# Reading the surface of a MafI immunity protein

The target is a MafI family immunity protein from Burkholderiaceae, and the sequence used here may be just one domain of it.

Target sequence: MKIDQSHFDGIEQLLREVLNLLGGKISGRDRTDVVDYLDHGEYGIAYELLTFVLDNQQITRPPLLREAGKKMGMTD

The site is largely helical. It includes the acidic residues D30, D33, D36, E48 and D55, the hydrophobic I45, L49 and F52, and a turn running from H40 through G41 and E42. The binder is a 78-residue minibinder that faces this surface with its first and third helices.

Starting design: SELSDEEIREEIVSMVIRFNSKLVKRGLISPEEADELLEEVIKVLDYAEERGELAEFLRPLRRYMAAVFREMRKRLFR

Predicted complex (target, then binder):
């Protein structure tokens, strides 16, 4: 893979912004788990955990989350 | 200037442990399933390390773990 540091930084920023938009709609535990994955560069797993959390709570996925998924090659 | 094989191995093992820990505490996999996954990963790591291919394993593993999570979501919600 070519040098993709800016690509991964962009994905991380999108996922952190989704967390900001969600605010208190998700639990502290769920937020902490997603952030833990992000802190370790596990962006695909963070994305899937976050979509799981939202589906479980029946929260509509923000468009920004769909954008992050597309950047990672997560087919919707 | 590159990470050693041991450093790469430790990162991969840590990644699997973080994945398993969060799934086990959520009841999505059993502790036994987590142990089985880790054992299988260790076997692949031994093979890849012998070939000098540890770093090349990292991306496929990340995609695999995300796919496992997606399949669990399908079982639970769809």
């Amino acid at each position: 893979m070519k040098i993709d540091q800016s690509h991964f930084d962009g994905i991380e920023q999108l996922l952190r912004e989704v967390l900001n938009l969600l605010g208190g709609k998700i639990s502290g535990r769920d937020r902490t788990d997603v952030v833990d994955y992000l802190d370790h560069g596990e962006y695909g797993i963070a994305y899937e955990l976050l979509t799981f959390v939202l589906d479980n709570q029946q929260i509509t996925r923000p468009p920004l989350l769909r954008e992050a998924g597309k950047k990672m090659g997560m087919t919707d | 200037s590159e990470l050693s094989d041991e450093e790469i191995r430790e990162e991969i093992v840590s990644m699997v442990i973080r994945f398993n820990s969060k799934l086990v505490k959520r009841g999505l996999i059993s502790p036994e399933e987590a142990d089985e996954l880790l054992e299988e990963v260790i076997k692949v790591l031994d093979y890849a390390e012998e070939r000098g291919e540890l770093a090349e394993f990292l991306r496929p593993l990340r995609r695999y773990m995300a796919a496992v999570f997606r399949e669990m979501r399908k079982r639970l919600f769809r």

All structures and changes in binding described here are a computer model's predictions, not experimental observations. Each round makes a substitution in the working design, the best so far, and is judged against it.

## The acidic rim and hydrophobic centre

Round 1 makes R26→K in helix 1, and the variant is predicted to bind worse. The arginine forms salt bridges with the target's D30 and D33 and rests against L49. With lysine, the model cannot place the binder reliably. The charge is unchanged, so arginine's reach and broad guanidinium group probably matter.

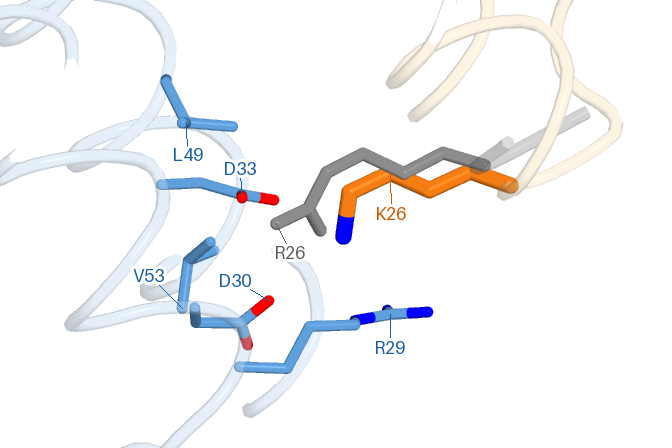
R26→K, laid onto the earlier design's pose near target D30, D33 and L49, with the old side chain gray, the new one orange and target residues blue. In every panel, a dashed line is a polar contact in that particular model; a bond that most other predictions lack is treated as absent in the text.

Round 2 tries R18→I, also in helix 1, which is predicted to be very harmful. R18 lies against the target's H40 and pairs with E42. Isoleucine is short and uncharged, a likely mismatch for these polar neighbours, and no dependable complex emerges.

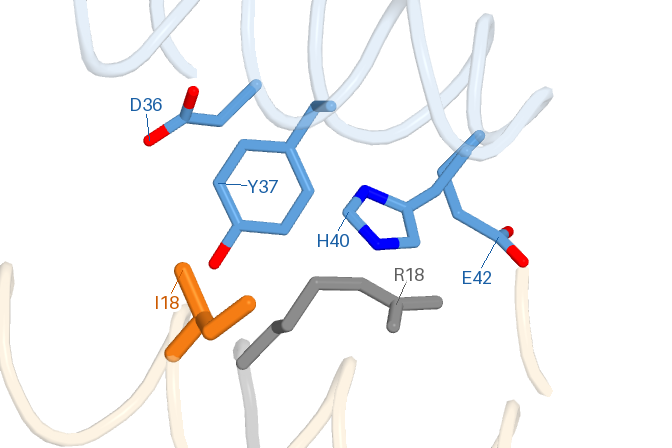
R18→I beside target D36, Y37, H40 and E42.

In round 3, F69→E in helix 3 is expected to hurt badly. The phenyl ring sits against the target's E48, L49 and F52, whereas the variant has no well-defined docking position. Glutamate would bring a negative charge onto a hydrophobic patch and next to another acid, both plausible costs.

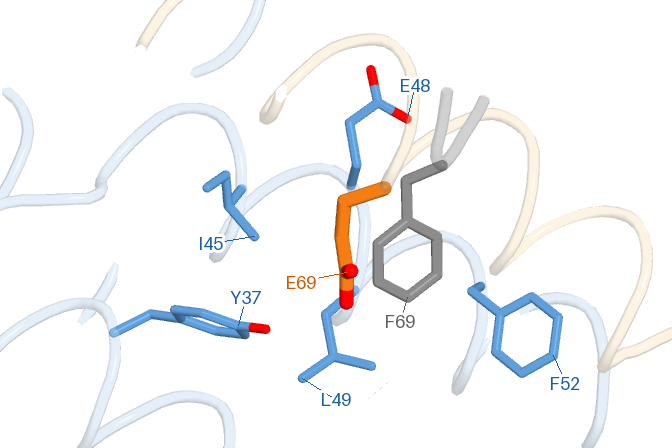
F69→E, laid onto the earlier design's pose near target E48, L49 and F52.

Round 4 returns to helix 1 with R18→L, and the variant is predicted to bind far more weakly. Again the arginine's contacts with target H40 and E42 give way to an uncertain complex. Leucine suits a helix better than isoleucine does, so the missing polar group looks a likelier cause than helix strain.

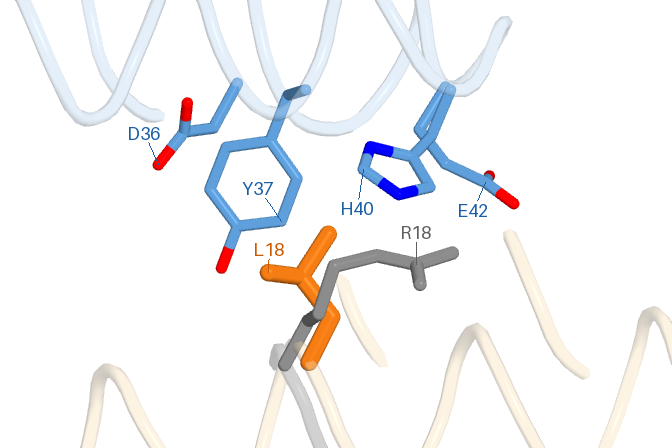
R18→L beside target D36, Y37, H40 and E42.

## Helix 3 opposite the target's G44

With A66→H in round 5, the binder is less likely to bind, by the model. This helix 3 alanine only grazes the target's G44, I45, E48 and M74. The histidine variant cannot be positioned with confidence, perhaps because a rigid ring fits poorly so close to the target's backbone.

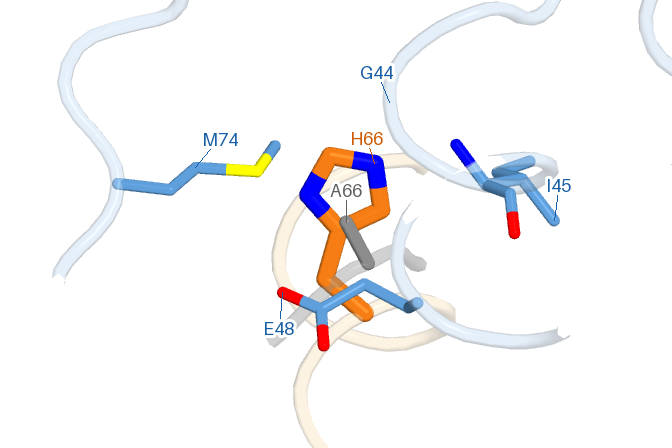
A66→H near target G44, I45, E48 and M74.

Round 6 makes R63→W in the same helix, and this is predicted to be harmful. R63 has no lasting contact with the target, yet tryptophan leaves the binding mode in doubt. The contacts do not explain this result.

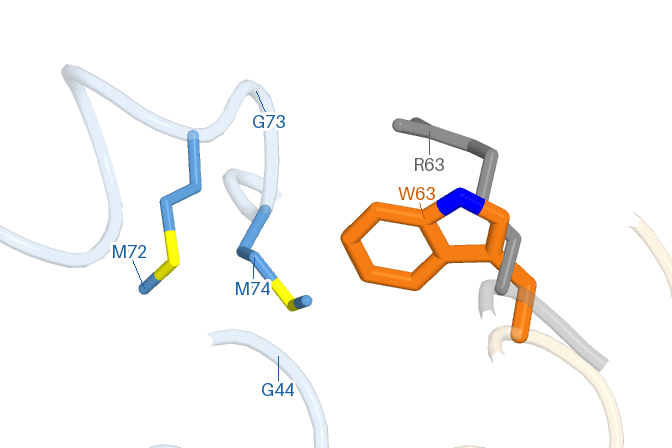
R63→W near target G44, M72, G73 and M74.

## From the target's Y37 to E42

In round 7, K22→V in helix 1 is predicted to bind worse. The lysine stretches along the target's D33, D36 and Y37 and forms a salt bridge with D36. Valine offers no polar group in exchange, which may be why the model finds no convincing arrangement.

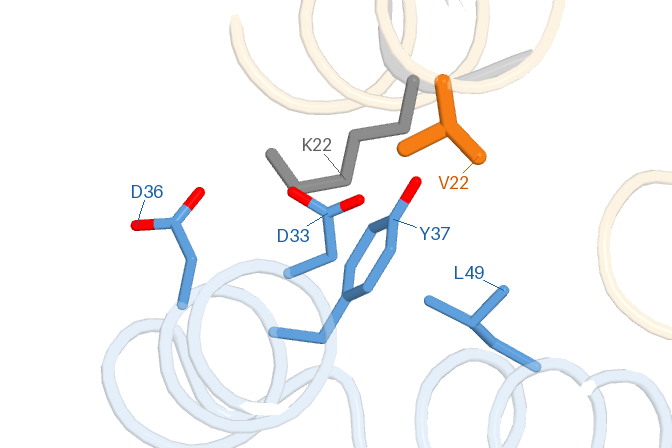
K22→V beside target D33, D36, Y37 and L49.

Round 8 tests R62→H in helix 3, a substitution expected to hurt considerably. The arginine forms a salt bridge with target E42, while the histidine variant yields no trustworthy complex. A short, stiff, mostly neutral ring may neither replace that pairing nor adapt to the nearby turn.

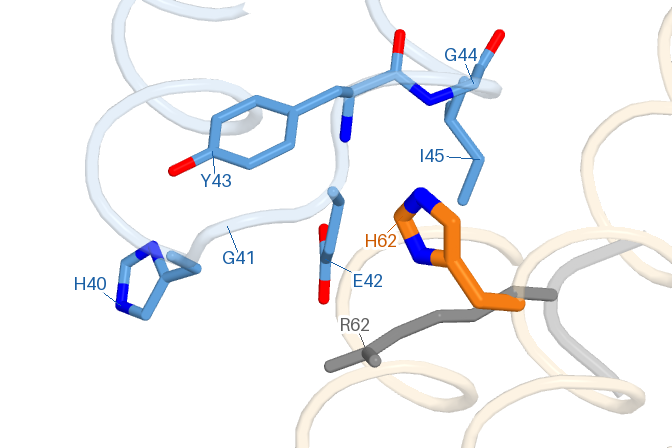
R62→H beside the target stretch from H40 to I45.

Round 9 makes K22→T, and the variant is predicted to bind better. Lysine's salt bridge with target D36 is gone, but threonine hydrogen-bonds to Y37 and nestles against Y37 and L49. Valine has nearly the same shape, so the hydroxyl is the likely difference.

The surroundings also adjust. Binder R18 gains contact with target Y37 and a hydrogen bond to H40, and binder A66 settles against G44. Target E42 loses its salt bridge with binder R62, but also its unfavourable closeness to binder E11. T22 enters the working design.

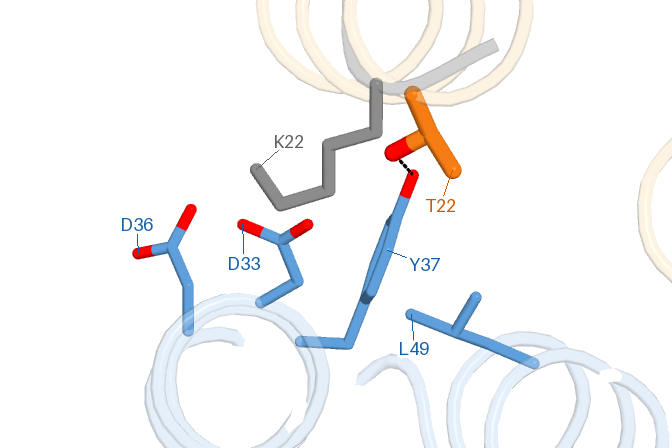
K22→T beside target D33, D36, Y37 and L49.

In round 10, R62→Q is predicted to be helpful. Its salt bridge now lost, the arginine merely brushes the target's H40, G41, E42 and I45, and glutamine lightly touches the same residues except H40. These contacts do not account for the gain. A flexible, neutral side chain may suit the spot, although histidine was tried before T22 and is not a direct comparison. Q62 is carried forward.

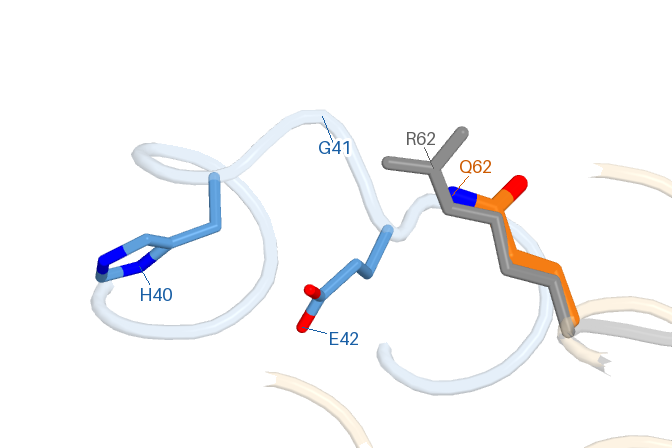
R62→Q near target H40, G41 and E42.

## Around the target's F52 and I45

Round 11 tries F69→V, which is predicted to be harmless, with no clear gain either. Valine keeps contact with the target's E48 and F52 but no longer reaches L49. Binder R26 meets L49, while binder R73 leans against D55 and loses its salt bridge with E48. Together with the glutamate result, this suggests that nonpolar character matters more here than an aromatic ring. The working design keeps F69.

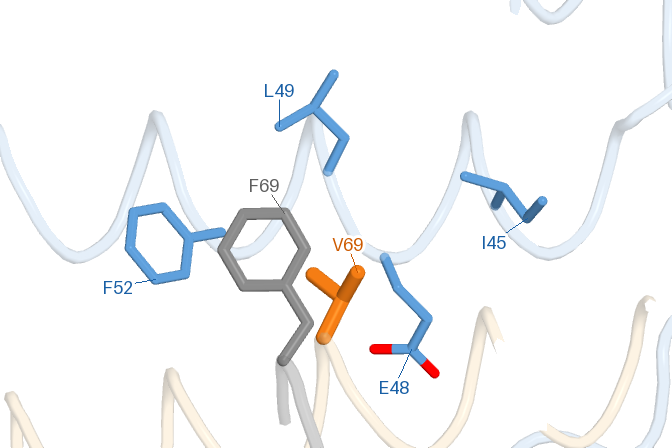
F69→V beside target I45, E48, L49 and F52.

With F77→W in round 12, in the binder's C-terminal tail, the variant is predicted to bind more weakly. Phenylalanine lies against the target's F52, D55 and N56, whereas tryptophan makes no sustained contact. The larger ring apparently fails to settle in the same place.

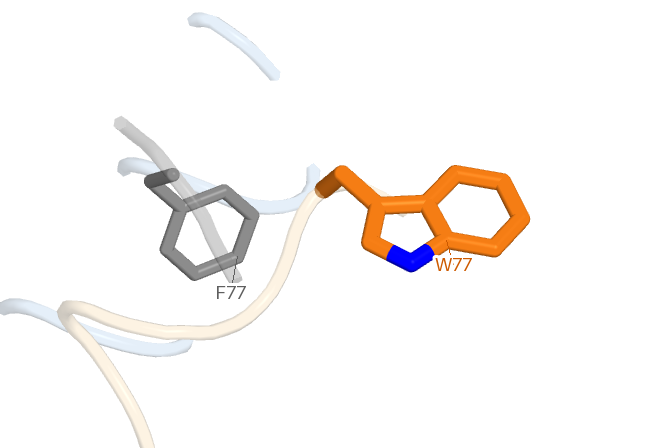
F77→W, with the old binder laid onto the new pose and no target residue close enough to be drawn.

Round 13 makes A66→G, and the result is far less likely to bind, by the model. Alanine's methyl group now fits against the target's G44 and I45, and without it the docking becomes uncertain. Glycine both removes that packing and tends to loosen helices, so either effect could be responsible.

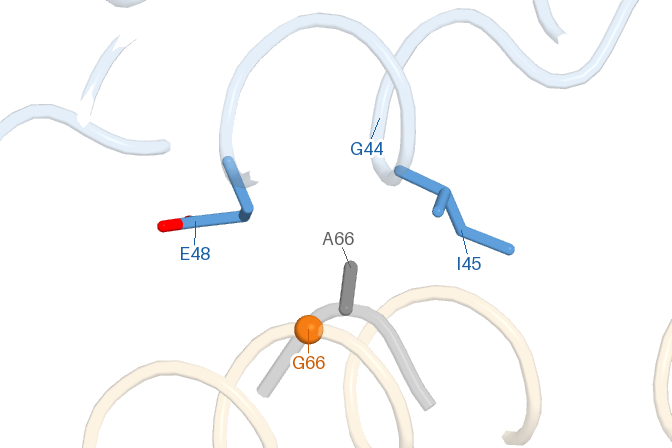
A66→G beside target G44, I45 and E48.

In round 14, R73→Y in helix 3 is predicted to bind much worse. Although close to the target's positively charged R61, the arginine forms salt bridges with E48 and D55 and lies along T51 and F52. The tyrosine variant has no reliable placement. Its ring could offer packing, but presumably cannot make up for the lost charge pairs.

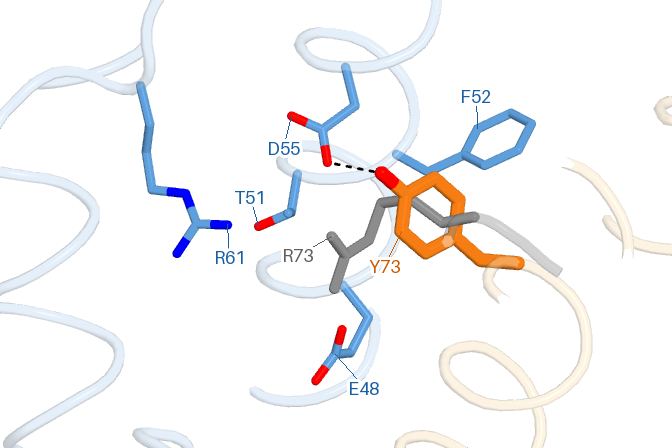
R73→Y among target E48, T51, F52, D55 and R61.

## The target's N terminus and the flanks of the site

Round 15 introduces L58→Y in helix 3, and the variant is predicted to bind more tightly. Leucine has no persistent contact with the target. Tyrosine rests against target M1 and hydrogen-bonds to the backbone of M1 and G41, so its length and polar tip seem to extend the interface. Binder L3 also meets M1, while R26 gains contact with target L49 and Q62 with E42. Y58 joins T22 and Q62 in the working design.

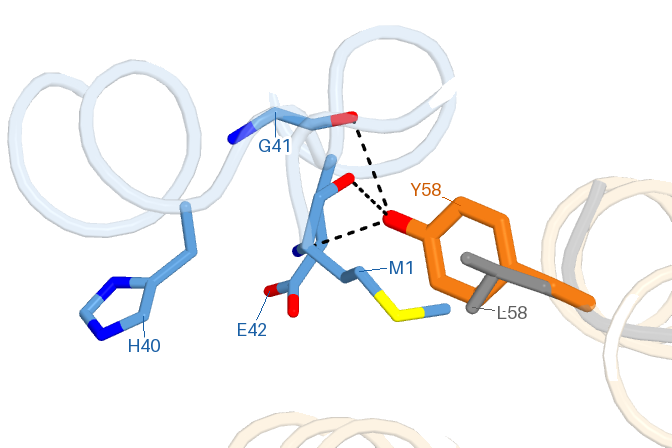
L58→Y near target M1, H40, G41 and E42, with the old binder laid onto the new pose.

In round 16, R26→E is expected to hurt. The arginine pairs with target D30 and D33 and contacts L49 and F52. Glutamate retains only the F52 contact and puts its negative charge near D30. Repulsion is a likely cost, but lysine also fared worse, so the preference appears to be for arginine itself.

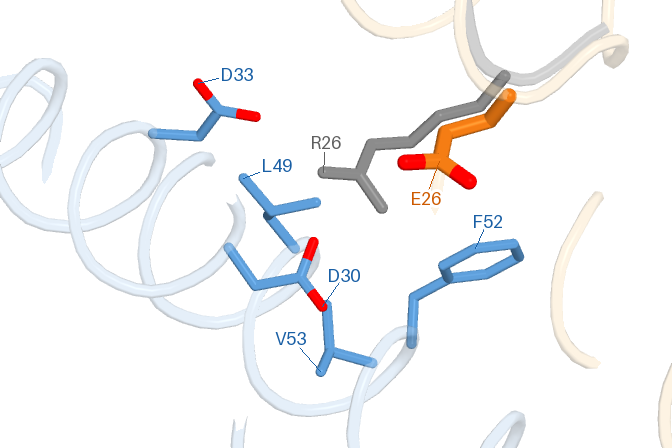
R26→E beside target D30, D33, L49 and F52.

Round 17 tests A66→E, and the variant is predicted to bind about as well as the working design. Glutamate keeps alanine's contacts with target G44 and I45 and extends to E48 and M74. Elsewhere, binder R18, F69 and R73 gain contacts with target D36, I45 and D55 respectively, while binder F19, R26 and Q62 lose theirs with I45, L49 and E42.

These shifts may cancel out. The position evidently has room for a flexible chain, so histidine's problem was probably shape more than size. A66 stays.

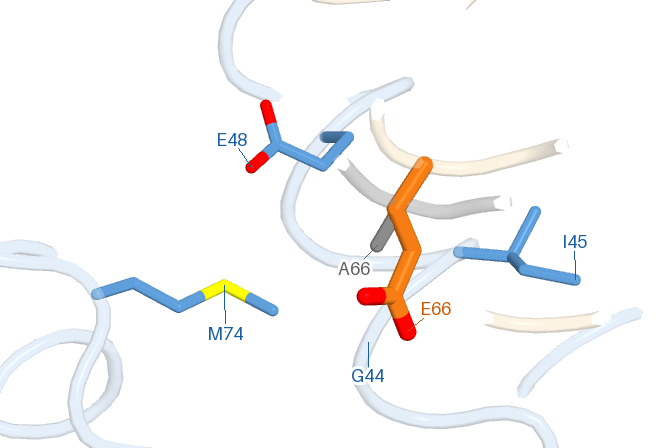
A66→E beside target G44, I45, E48 and M74.

Round 18 makes R18→A, which is predicted to be severely harmful. By now the arginine forms salt bridges with target D36 and E42, lies against Y37 and H40, and hydrogen-bonds to H40 and, through a backbone group, to Y37. With alanine, the model settles on no clear complex. Since a small side chain fares badly too, crowding is unlikely to explain the isoleucine and leucine results. All point to the loss of arginine's polar network.

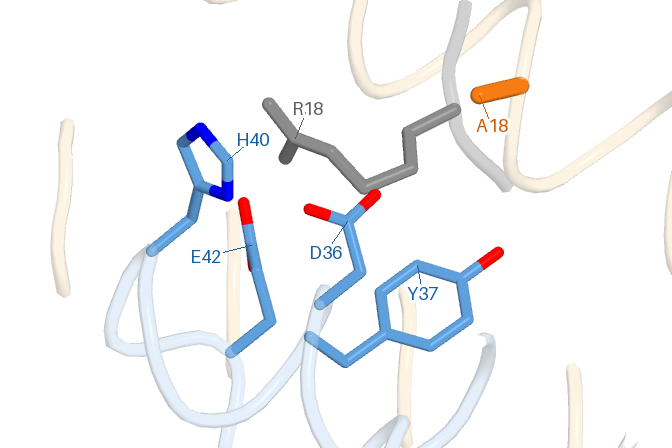
R18→A beside target D36, Y37, H40 and E42.

In round 19, S14→R in helix 1 is expected neither to help nor to hurt. Neither serine nor arginine makes a lasting contact with the target. Extra positive charge seems to offer little without a partner, even against an acidic surface, and S14 remains.

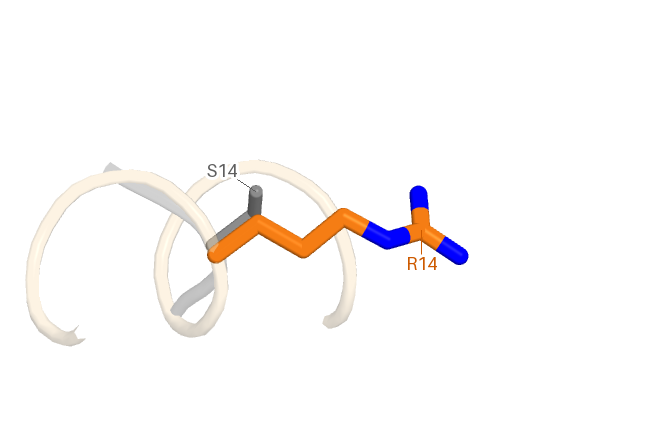
S14→R, with no target residue close enough to be drawn.

## The interface as a whole

The best design carries K22→T/L58→Y/R62→Q. It is predicted to bind far better than the starting design, and its interface is modelled with confidence.

Final design: SELSDEEIREEIVSMVIRFNSTLVKRGLISPEEADELLEEVIKVLDYAEERGELAEFYRPLQRYMAAVFREMRKRLFR

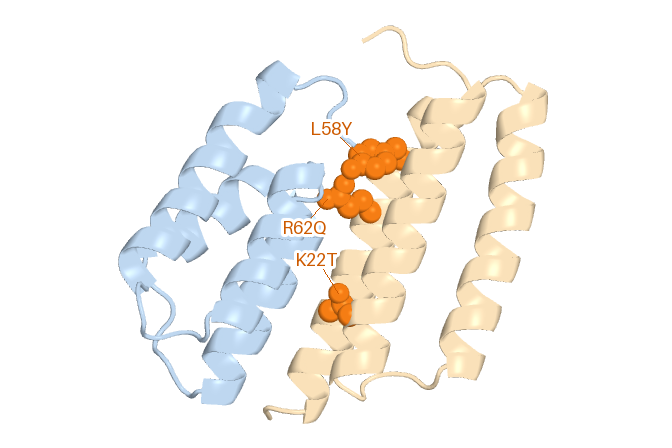
The final complex, with the target pale blue, the binder pale orange and the side chains that differ from the start shown as orange spheres.

The predictions favor a binder that covers the target's hydrophobic centre and reaches the surrounding acids with arginines. Binder R18 serves target D36, H40 and E42, R26 serves D30 and D33, and R73 serves E48 and D55. Every replacement tried at these positions is predicted to weaken binding, even lysine at 26.

In the centre, the model favors a nonpolar residue at binder position 69, either phenylalanine or valine, and phenylalanine over tryptophan at 77, both facing target F52. Binder F19 and M65 cover target I45, though neither was varied. Position 66 accepts alanine or glutamate against target G44 and I45.

The predicted gains come from neutral polar side chains. Threonine at 22 hydrogen-bonds to target Y37, and tyrosine at 58 reaches the backbone of M1 and G41. Glutamine at 62, in the final complex, hydrogen-bonds to the backbone of target Y43 and G44.

The predictions argue against acids at binder positions 26 and 69, valine at 22, glycine at 66, histidine at 62 or 66, and tryptophan at 63. They favor side chains that meet a specific partner on the target over bulk or charge added for its own sake.